The surface covered by the binder was a mostly helical face of a GAF domain-containing protein from Betaproteobacteria. It offered a nonpolar patch of methionine, leucine and phenylalanine side chains, bordered by lysines, arginines and a stretch of strand.

The target had this sequence: MFDKTLVMAIAKRLMDGSTQPEDFYREITRTLAEQMGSTRASLWIYPDPLLRDRIECLSLYDRTDAAWSQGAVLKEDDFGPYFEAMRRDNLIVASDARSNPLTSCFNEIYFEPLGIYSLLDVGITVANQPYGLFCCENTTDVLEWTPEHVEYLRQVGTLLGFALRKAQASTAVAA

The starting design was a 63-residue minibinder: MKKLVDFLVANSPDALEFYQMYARQMSGKDTFEFKTDKQPETMLELLRVVLGDEEYERLKKKA

Here is the predicted structure of the unmutated complex.
Amino acid sequence: MFDKTLVMAIAKRLMDGSTQPEDFYREITRTLAEQMGSTRASLWIYPDPLLRDRIECLSLYDRTDAAWSQGAVLKEDDFGPYFEAMRRDNLIVASDARSNPLTSCFNEIYFEPLGIYSLLDVGITVANQPYGLFCCENTTDVLEWTPEHVEYLRQVGTLLGFALRKAQASTAVAA
Amino acid sequence: MKKLVDFLVANSPDALEFYQMYARQMSGKDTFEFKTDKQPETMLELLRVVLGDEEYERLKKKA
Repeated sequence: MFDKTLVMAIAKRLMDGSTQPEDFYREITRTLAEQMGSTRASLWIYPDPLLRDRIECLSLYDRTDAAWSQGAVLKEDDFGPYFEAMRRDNLIVASDARSNPLTSCFNEIYFEPLGIYSLLDVGITVANQPYGLFCCENTTDVLEWTPEHVEYLRQVGTLLGFALRKAQASTAVAA
Repeated sequence: MKKLVDFLVANSPDALEFYQMYARQMSGKDTFEFKTDKQPETMLELLRVVLGDEEYERLKKKA
């Protein structure tokens, strides 16, 4: 069982206004990477939530460098099977991501250059609308995703989608 | 624990909203077959965050 104490504290601070969104993204991506035991954890947004034809990285934490990055863009034109699957299921569990038919489209231009072998992605909704996704990735070798990994990431995704909605509603009222 | 979840959901719009999001997310499909009796402890942990400690305890006392 994964301990949810840290992610719950992060969600509380977002909802009560004591954490800014940018700090929230960095805190949650580091916490996910550490707790999932994956090399990378990242939060991506759908700039067009109706089409969901590209994702943009809001924050990525890489445990190898203990560092954050942002701004990467992945597009459906390059990665068709992945985007179709995420729209259909809001979940991709790909321990051997280079062999998985939904994610092998990433091999040449994304997985191989970055040394990525495993991917676990969970969609996030805010106010019943697609918002984005969490992505956990492992470099160096395959990380076998367990049912507990999937359950944890789905729980965190739900909690943070709710917290983001509450934070948005509070900002709108104050404006 | 299942009875408390049901009470919170019936008595808080935020609890209802979170419960519905959670059920949809944890089913992995467009189904509504999430059953709180399999994860009532986890749901209560999350609902305490959703409601905040004061509202959670207030409603819990009424259950």

Every structure and every change in binding described here was computed, and none was measured.

The binder's second helix laid Phe18, Met21 and Tyr22 along the target helix bearing Gln155, Thr158, Leu159 and Phe162, while its Asp14 and Glu17 formed salt bridges with target Arg165. Its third helix reached target Met8 and Lys12. Each mutant was made from, and compared with, the best design so far, which we will call the template.

We began with phenylalanine 18 to histidine, and the predicted effect was strongly negative. In the template, this ring on the second helix rested against target Thr158, Leu159 and Phe162. With histidine, the binder could not be placed reliably. Histidine is aromatic too, but smaller and more polar, and it probably made a poor partner for that nonpolar patch.

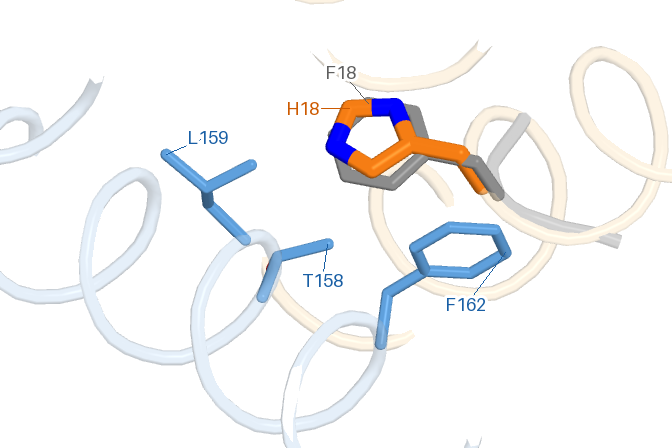
Phenylalanine 18 to histidine, with the old side chain in gray, the new one in orange, and target Thr158, Leu159 and Phe162 in blue. These views use one predicted model apiece and draw its polar contacts as dashes; only those that persist from model to model count as bonds in the text.

Aspartate 14 to histidine, together with glutamine 39 to phenylalanine, was predicted to destabilize the complex greatly. Binder Asp14 had touched target Phe162 and paired with Arg165 and Lys166, while Gln39, on the third helix, had hydrogen-bonded to target Glu151. No trustworthy arrangement emerged for the mutant. Losing either the negative charge or the amide could have been responsible.

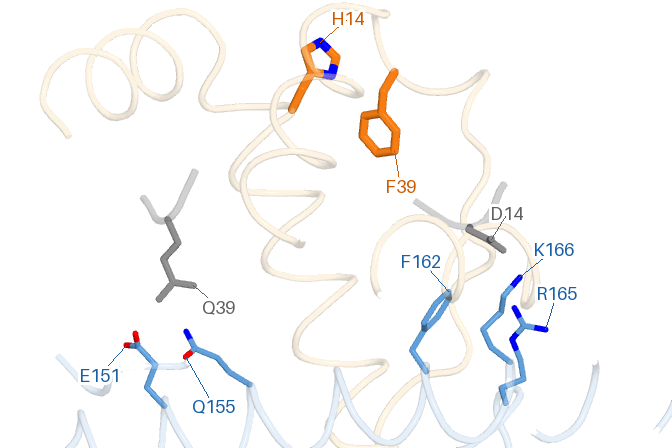
Aspartate 14 to histidine and glutamine 39 to phenylalanine, overlaid on the template's pose, with target Glu151, Phe162, Arg165 and Lys166.

With glycine 28 to aspartate, predicted affinity was lower. This loop glycine had only grazed target Arg154, and the aspartate found no lasting partner despite that nearby positive charge. The contacts did not explain the loss, though the loop may have needed glycine's backbone freedom.

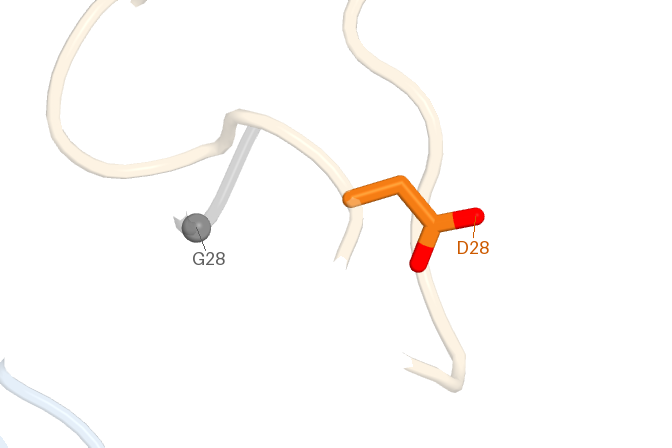
Glycine 28 to aspartate, with the template binder overlaid on the mutant's pose.

Next came tyrosine 22 to asparagine with methionine 26 to isoleucine, and predicted affinity was much lower. Binder Tyr22 had hydrogen-bonded to target Gln155 and leaned on both it and Thr158, whereas asparagine hardly reached them. One turn along, Met26 had covered target Glu151, Arg154 and Gln155, and isoleucine kept only Arg154. The backbone hydrogen bond from binder Gln25 to that arginine also disappeared. Both replacements may have been too short.

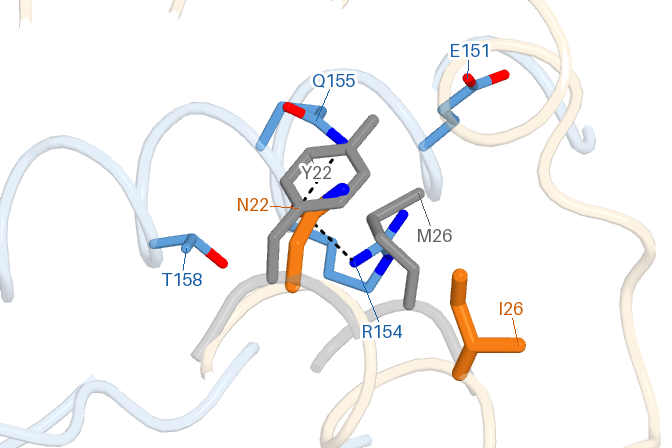
Tyrosine 22 to asparagine and methionine 26 to isoleucine, beside target Glu151, Arg154, Gln155 and Thr158.

Tyrosine 22 to histidine, made alone, had a large negative predicted effect. Like asparagine, histidine merely brushed target Gln155 and Thr158, giving up the hydrogen bond and the close packing. A polar ring was apparently not enough without tyrosine's length.

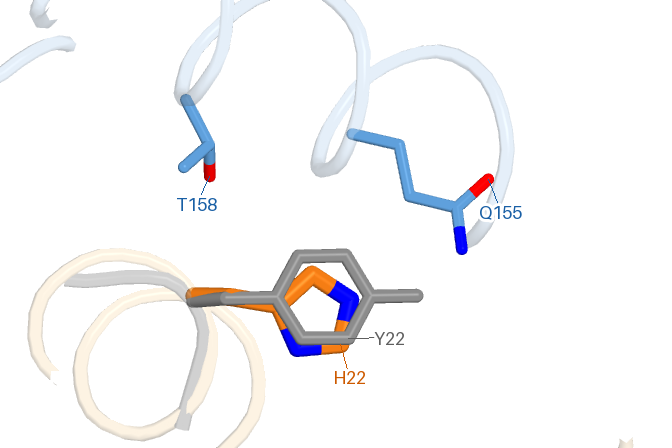
Tyrosine 22 to histidine, facing target Gln155 and Thr158.

Combining phenylalanine 18 to methionine with glutamine 25 to histidine was predicted to destabilize the complex severely. Binder Gln25 had hydrogen-bonded to the backbone of target Gly123, in the strand, and had lain against Arg154. The mutant replaced both that amide and the ring over the nonpolar patch. Its position on the target was uncertain, and the two mutations could not be judged separately.

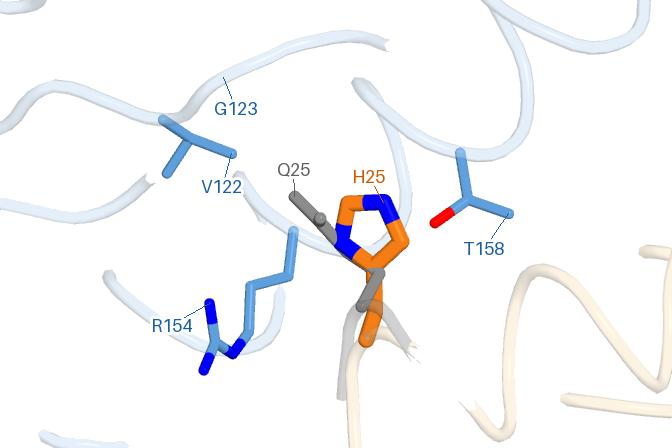
Glutamine 25 to histidine, near target Val122, Gly123, Arg154 and Thr158.

For glutamate 17 to leucine plus glutamine 25 to arginine, predicted affinity was far lower. Binder Glu17 had rested on target Phe162 and formed a salt bridge with Arg165, which leucine cannot do. Arginine at position 25 put a positive charge where glutamine had met target Arg154. Unfavorable electrostatics were a plausible cause, but there was no dependable model of the complex to check.

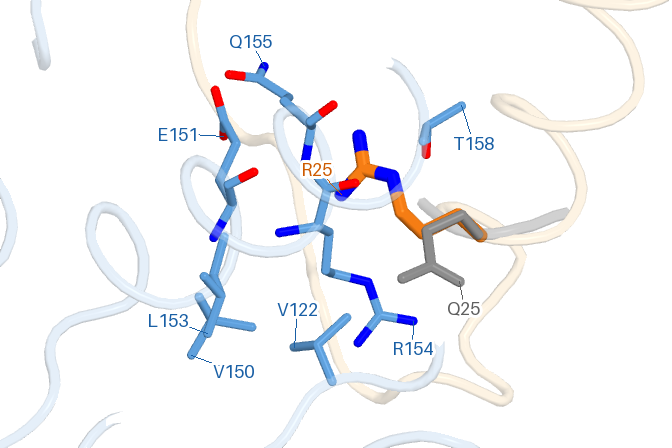
Glutamine 25 to arginine, superimposed on the template's pose, with target residues including Val122, Glu151, Arg154 and Thr158.

Glutamate 17 to histidine then came by itself, with a strongly negative predicted effect. A mostly neutral ring replaced the carboxylate that had paired with target Arg165, and the binder no longer had a well-defined placement. The lost charge, the ring's shape or both might have mattered.

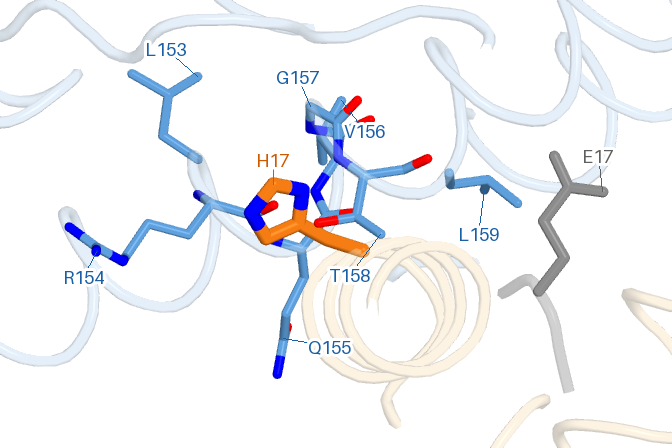
Glutamate 17 to histidine, laid over the template's pose, with target residues Leu153 through Leu159.

On the third helix, valine 49 to methionine gave much lower predicted affinity. Valine had sat against target Met8 and Lys12. Methionine kept Met8 but exchanged Lys12 for Lys4 and Thr5, and elsewhere binder Met26 lost touch with target Gln155. The longer side chain seemed to find new neighbors at the expense of the existing fit.

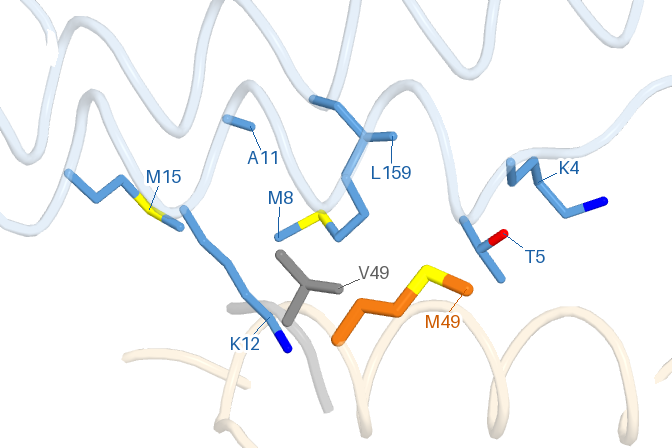
Valine 49 to methionine, among target residues including Lys4, Thr5, Met8 and Lys12.

The mutant carrying tyrosine 22 to threonine and valine 50 to leucine was predicted to destabilize the complex substantially. Binder Val50, on the third helix, had contacted target Phe162, and Tyr22 had held Gln155 and Thr158 of the target. The new contacts could not be read with confidence. Shortening position 22 fitted the earlier losses, so leucine's own effect remained unknown.

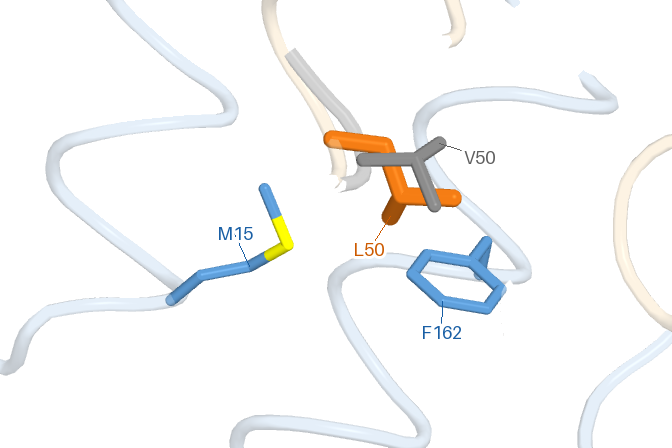
Valine 50 to leucine, overlaid on the template's pose, beside target Met15 and Phe162.

Glutamate 17 to aspartate with methionine 21 to glutamate had a negative predicted effect. Aspartate preserved the salt bridge to target Arg165 but left Phe162. Binder Met21 had lain over target Gly161 and Phe162, whereas glutamate hydrogen-bonded to the backbone of target Asn128. The new bond probably did not repay the loss of nonpolar packing.

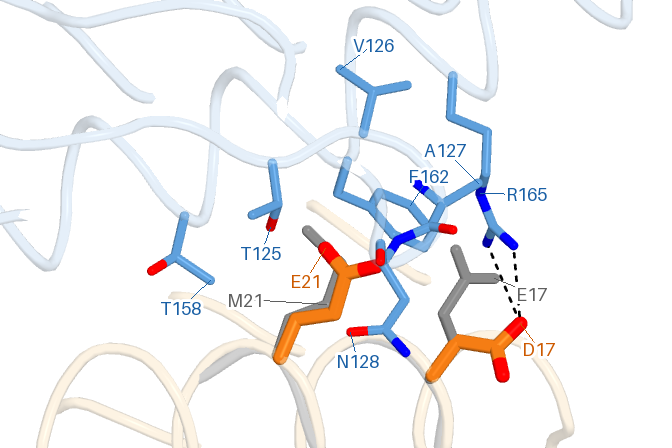
Glutamate 17 to aspartate and methionine 21 to glutamate, with target residues including Asn128, Phe162 and Arg165.

Changing glutamate 17 to glycine lowered predicted affinity. The position's contacts with target Phe162 and Arg165 vanished, although binder Leu46 now met target Met8. Glycine also tends to loosen helices, which may have added to the cost.

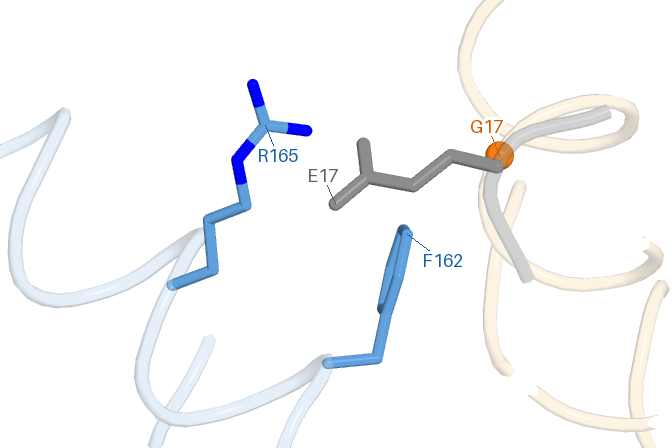
Glutamate 17 to glycine, opposite target Phe162 and Arg165.

Leucine 46 to phenylalanine was predicted to stabilize the complex. From the third helix, leucine had only skimmed target Lys4 and Leu159. Phenylalanine settled against both, as well as Met8 and Gln155, and binder Glu45 gained contact with target Met8. The larger ring apparently filled a space that leucine had left open. This mutant became the template.

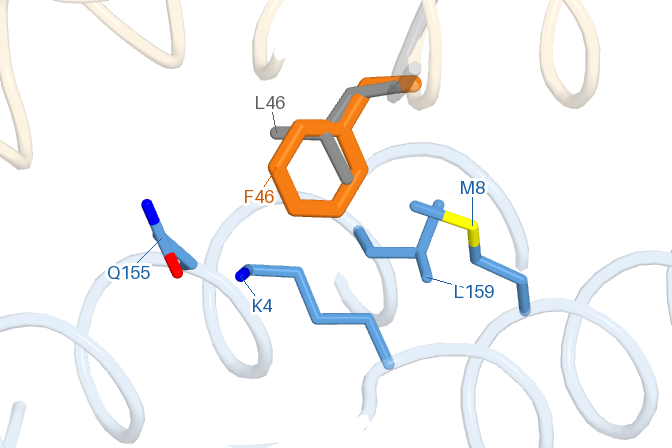
Leucine 46 to phenylalanine, with target Lys4, Met8, Gln155 and Leu159.

On that background, glutamate 17 to aspartate with tyrosine 22 to glutamine made predicted affinity far lower. Aspartate kept only the salt bridge to target Arg165, while binder Asp14 lost its own bridge to that residue. Glutamine still lay against target Gln155 and Thr158, with its hydrogen bond going to Thr158. Similar contacts may not have replaced a broad aromatic surface, although the disturbed charge pairing could also have contributed.

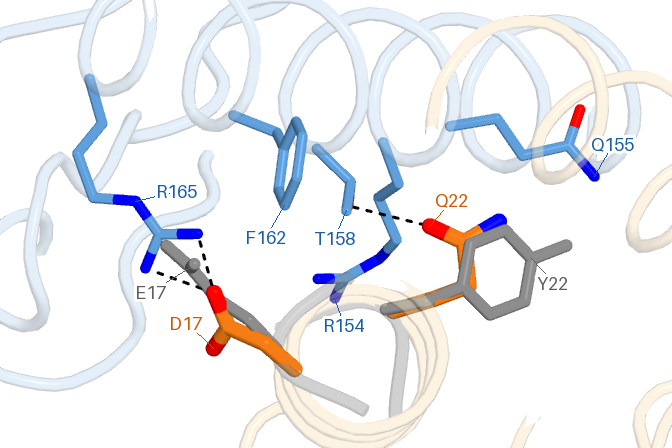
Glutamate 17 to aspartate and tyrosine 22 to glutamine, alongside target Gln155, Thr158, Phe162 and Arg165.

Glutamate 17 to serine left predicted affinity essentially unchanged. Serine gave up target Phe162 and replaced the salt bridge to Arg165 with a hydrogen bond. Elsewhere, binder Glu45 parted from target Met8, and binder Asp53 lost a salt bridge to target Lys12. A small polar partner for the arginine seemed sufficient, at least with Phe46 present. The template kept its glutamate.

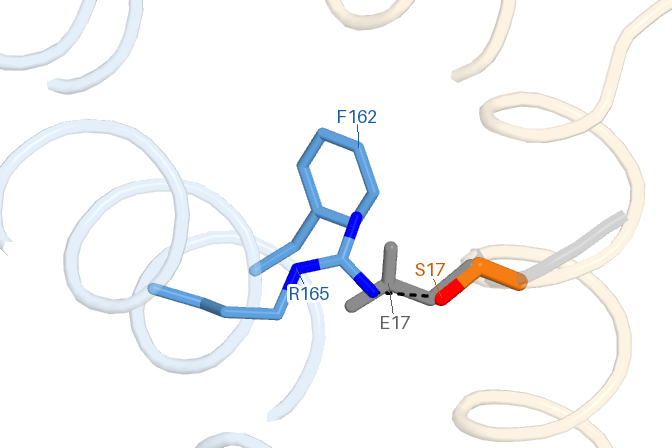
Glutamate 17 to serine, next to target Phe162 and Arg165.

For aspartate 30 to glutamate, the predicted effect was sharply negative. This loop aspartate had touched target Leu91 and formed a salt bridge with Arg154. The mutant retained the charge yet found no convincing position on the target, suggesting that side-chain length mattered, either to the bridge or to the loop's shape.

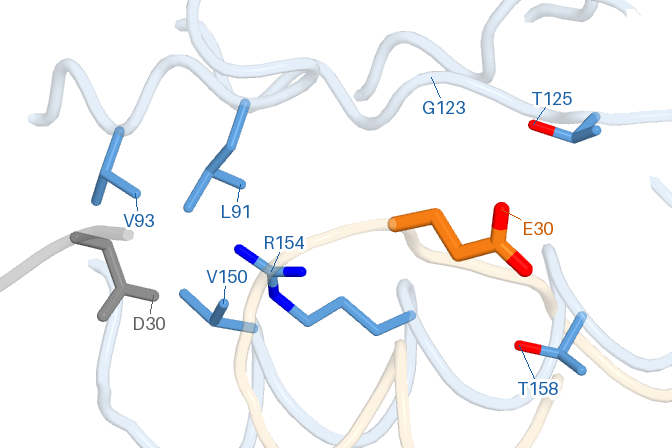
Aspartate 30 to glutamate, superimposed on the template's pose, with target residues including Leu91, Val93 and Arg154.

Serine 27 to glutamine together with proline 40 to valine gave much higher predicted affinity. Position 27 lay in the second helix and position 40 in the third, and neither engaged the target steadily before or after, so the contacts offered no explanation. Glutamine favors helices more than serine does, and replacing proline restores a backbone amide hydrogen, so the binder may have held its shape better. Neither mutation could be credited alone, and both passed into the template.

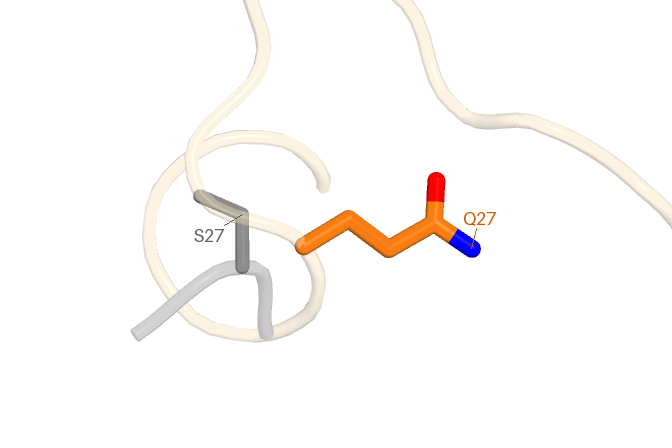
Serine 27 to glutamine, with no target residue near enough to be drawn.

Tyrosine 22 to serine with threonine 42 to tyrosine was predicted to destabilize the complex greatly. Serine made only glancing contact with target Thr158 and lost Gln155 altogether. On the third helix, Tyr42 leaned on target Lys4, as threonine had. The lost contacts pointed toward position 22, without excluding a cost at position 42.

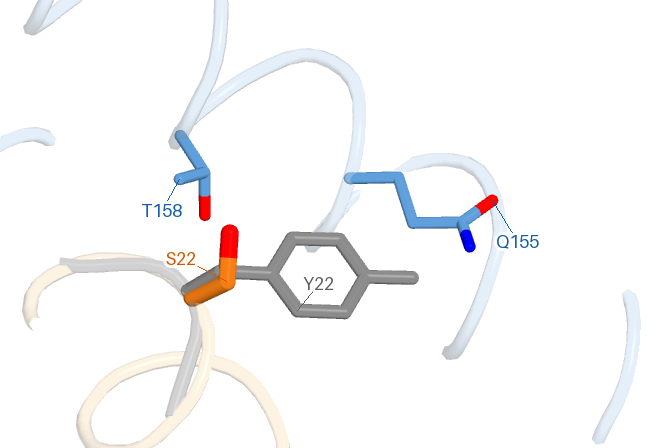
Tyrosine 22 to serine, near target Gln155 and Thr158.

The best design overall therefore carried serine 27 to glutamine, proline 40 to valine and leucine 46 to phenylalanine. Its interface was modelled with confidence, and its predicted affinity was far higher than that of the starting design.

Its sequence was: MKKLVDFLVANSPDALEFYQMYARQMQGKDTFEFKTDKQVETMLEFLRVVLGDEEYERLKKKA

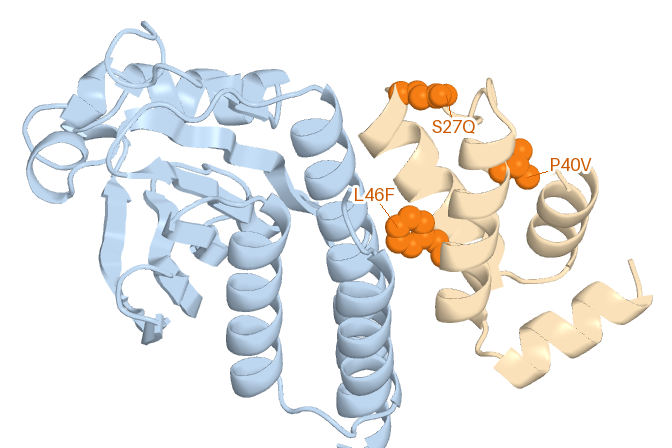
The whole final complex, with the target in pale blue, the binder in pale orange, and side chains that differ from the start as orange spheres.

So what did this target want from a binder? The predictions favored large, mostly nonpolar side chains along the second helix: Phe18 and Met21 around target Phe162, and Tyr22 and Met26 around target Gln155. The evidence was clearest for the two aromatics, since every mutant that replaced either fared far worse, including those with histidine as the only change. On the third helix, they favored phenylalanine at 46, against target Met8 and Leu159, and compact valine over methionine at 49.

Around that core, they favored acidic or polar partners for the target's basic border: Asp14, Asp30, and glutamate or serine at 17, with Gln25 bonding to the strand. Support for Asp14, Met21, Gln25, Met26 and Val50 came only from their contacts and from paired mutations. Away from the interface, Gln27 and Val40 were favored as a pair. What the predictions argued against was shrinking the aromatics, putting histidine or glycine at 17, and altering the loop with aspartate at 28 or even glutamate at 30.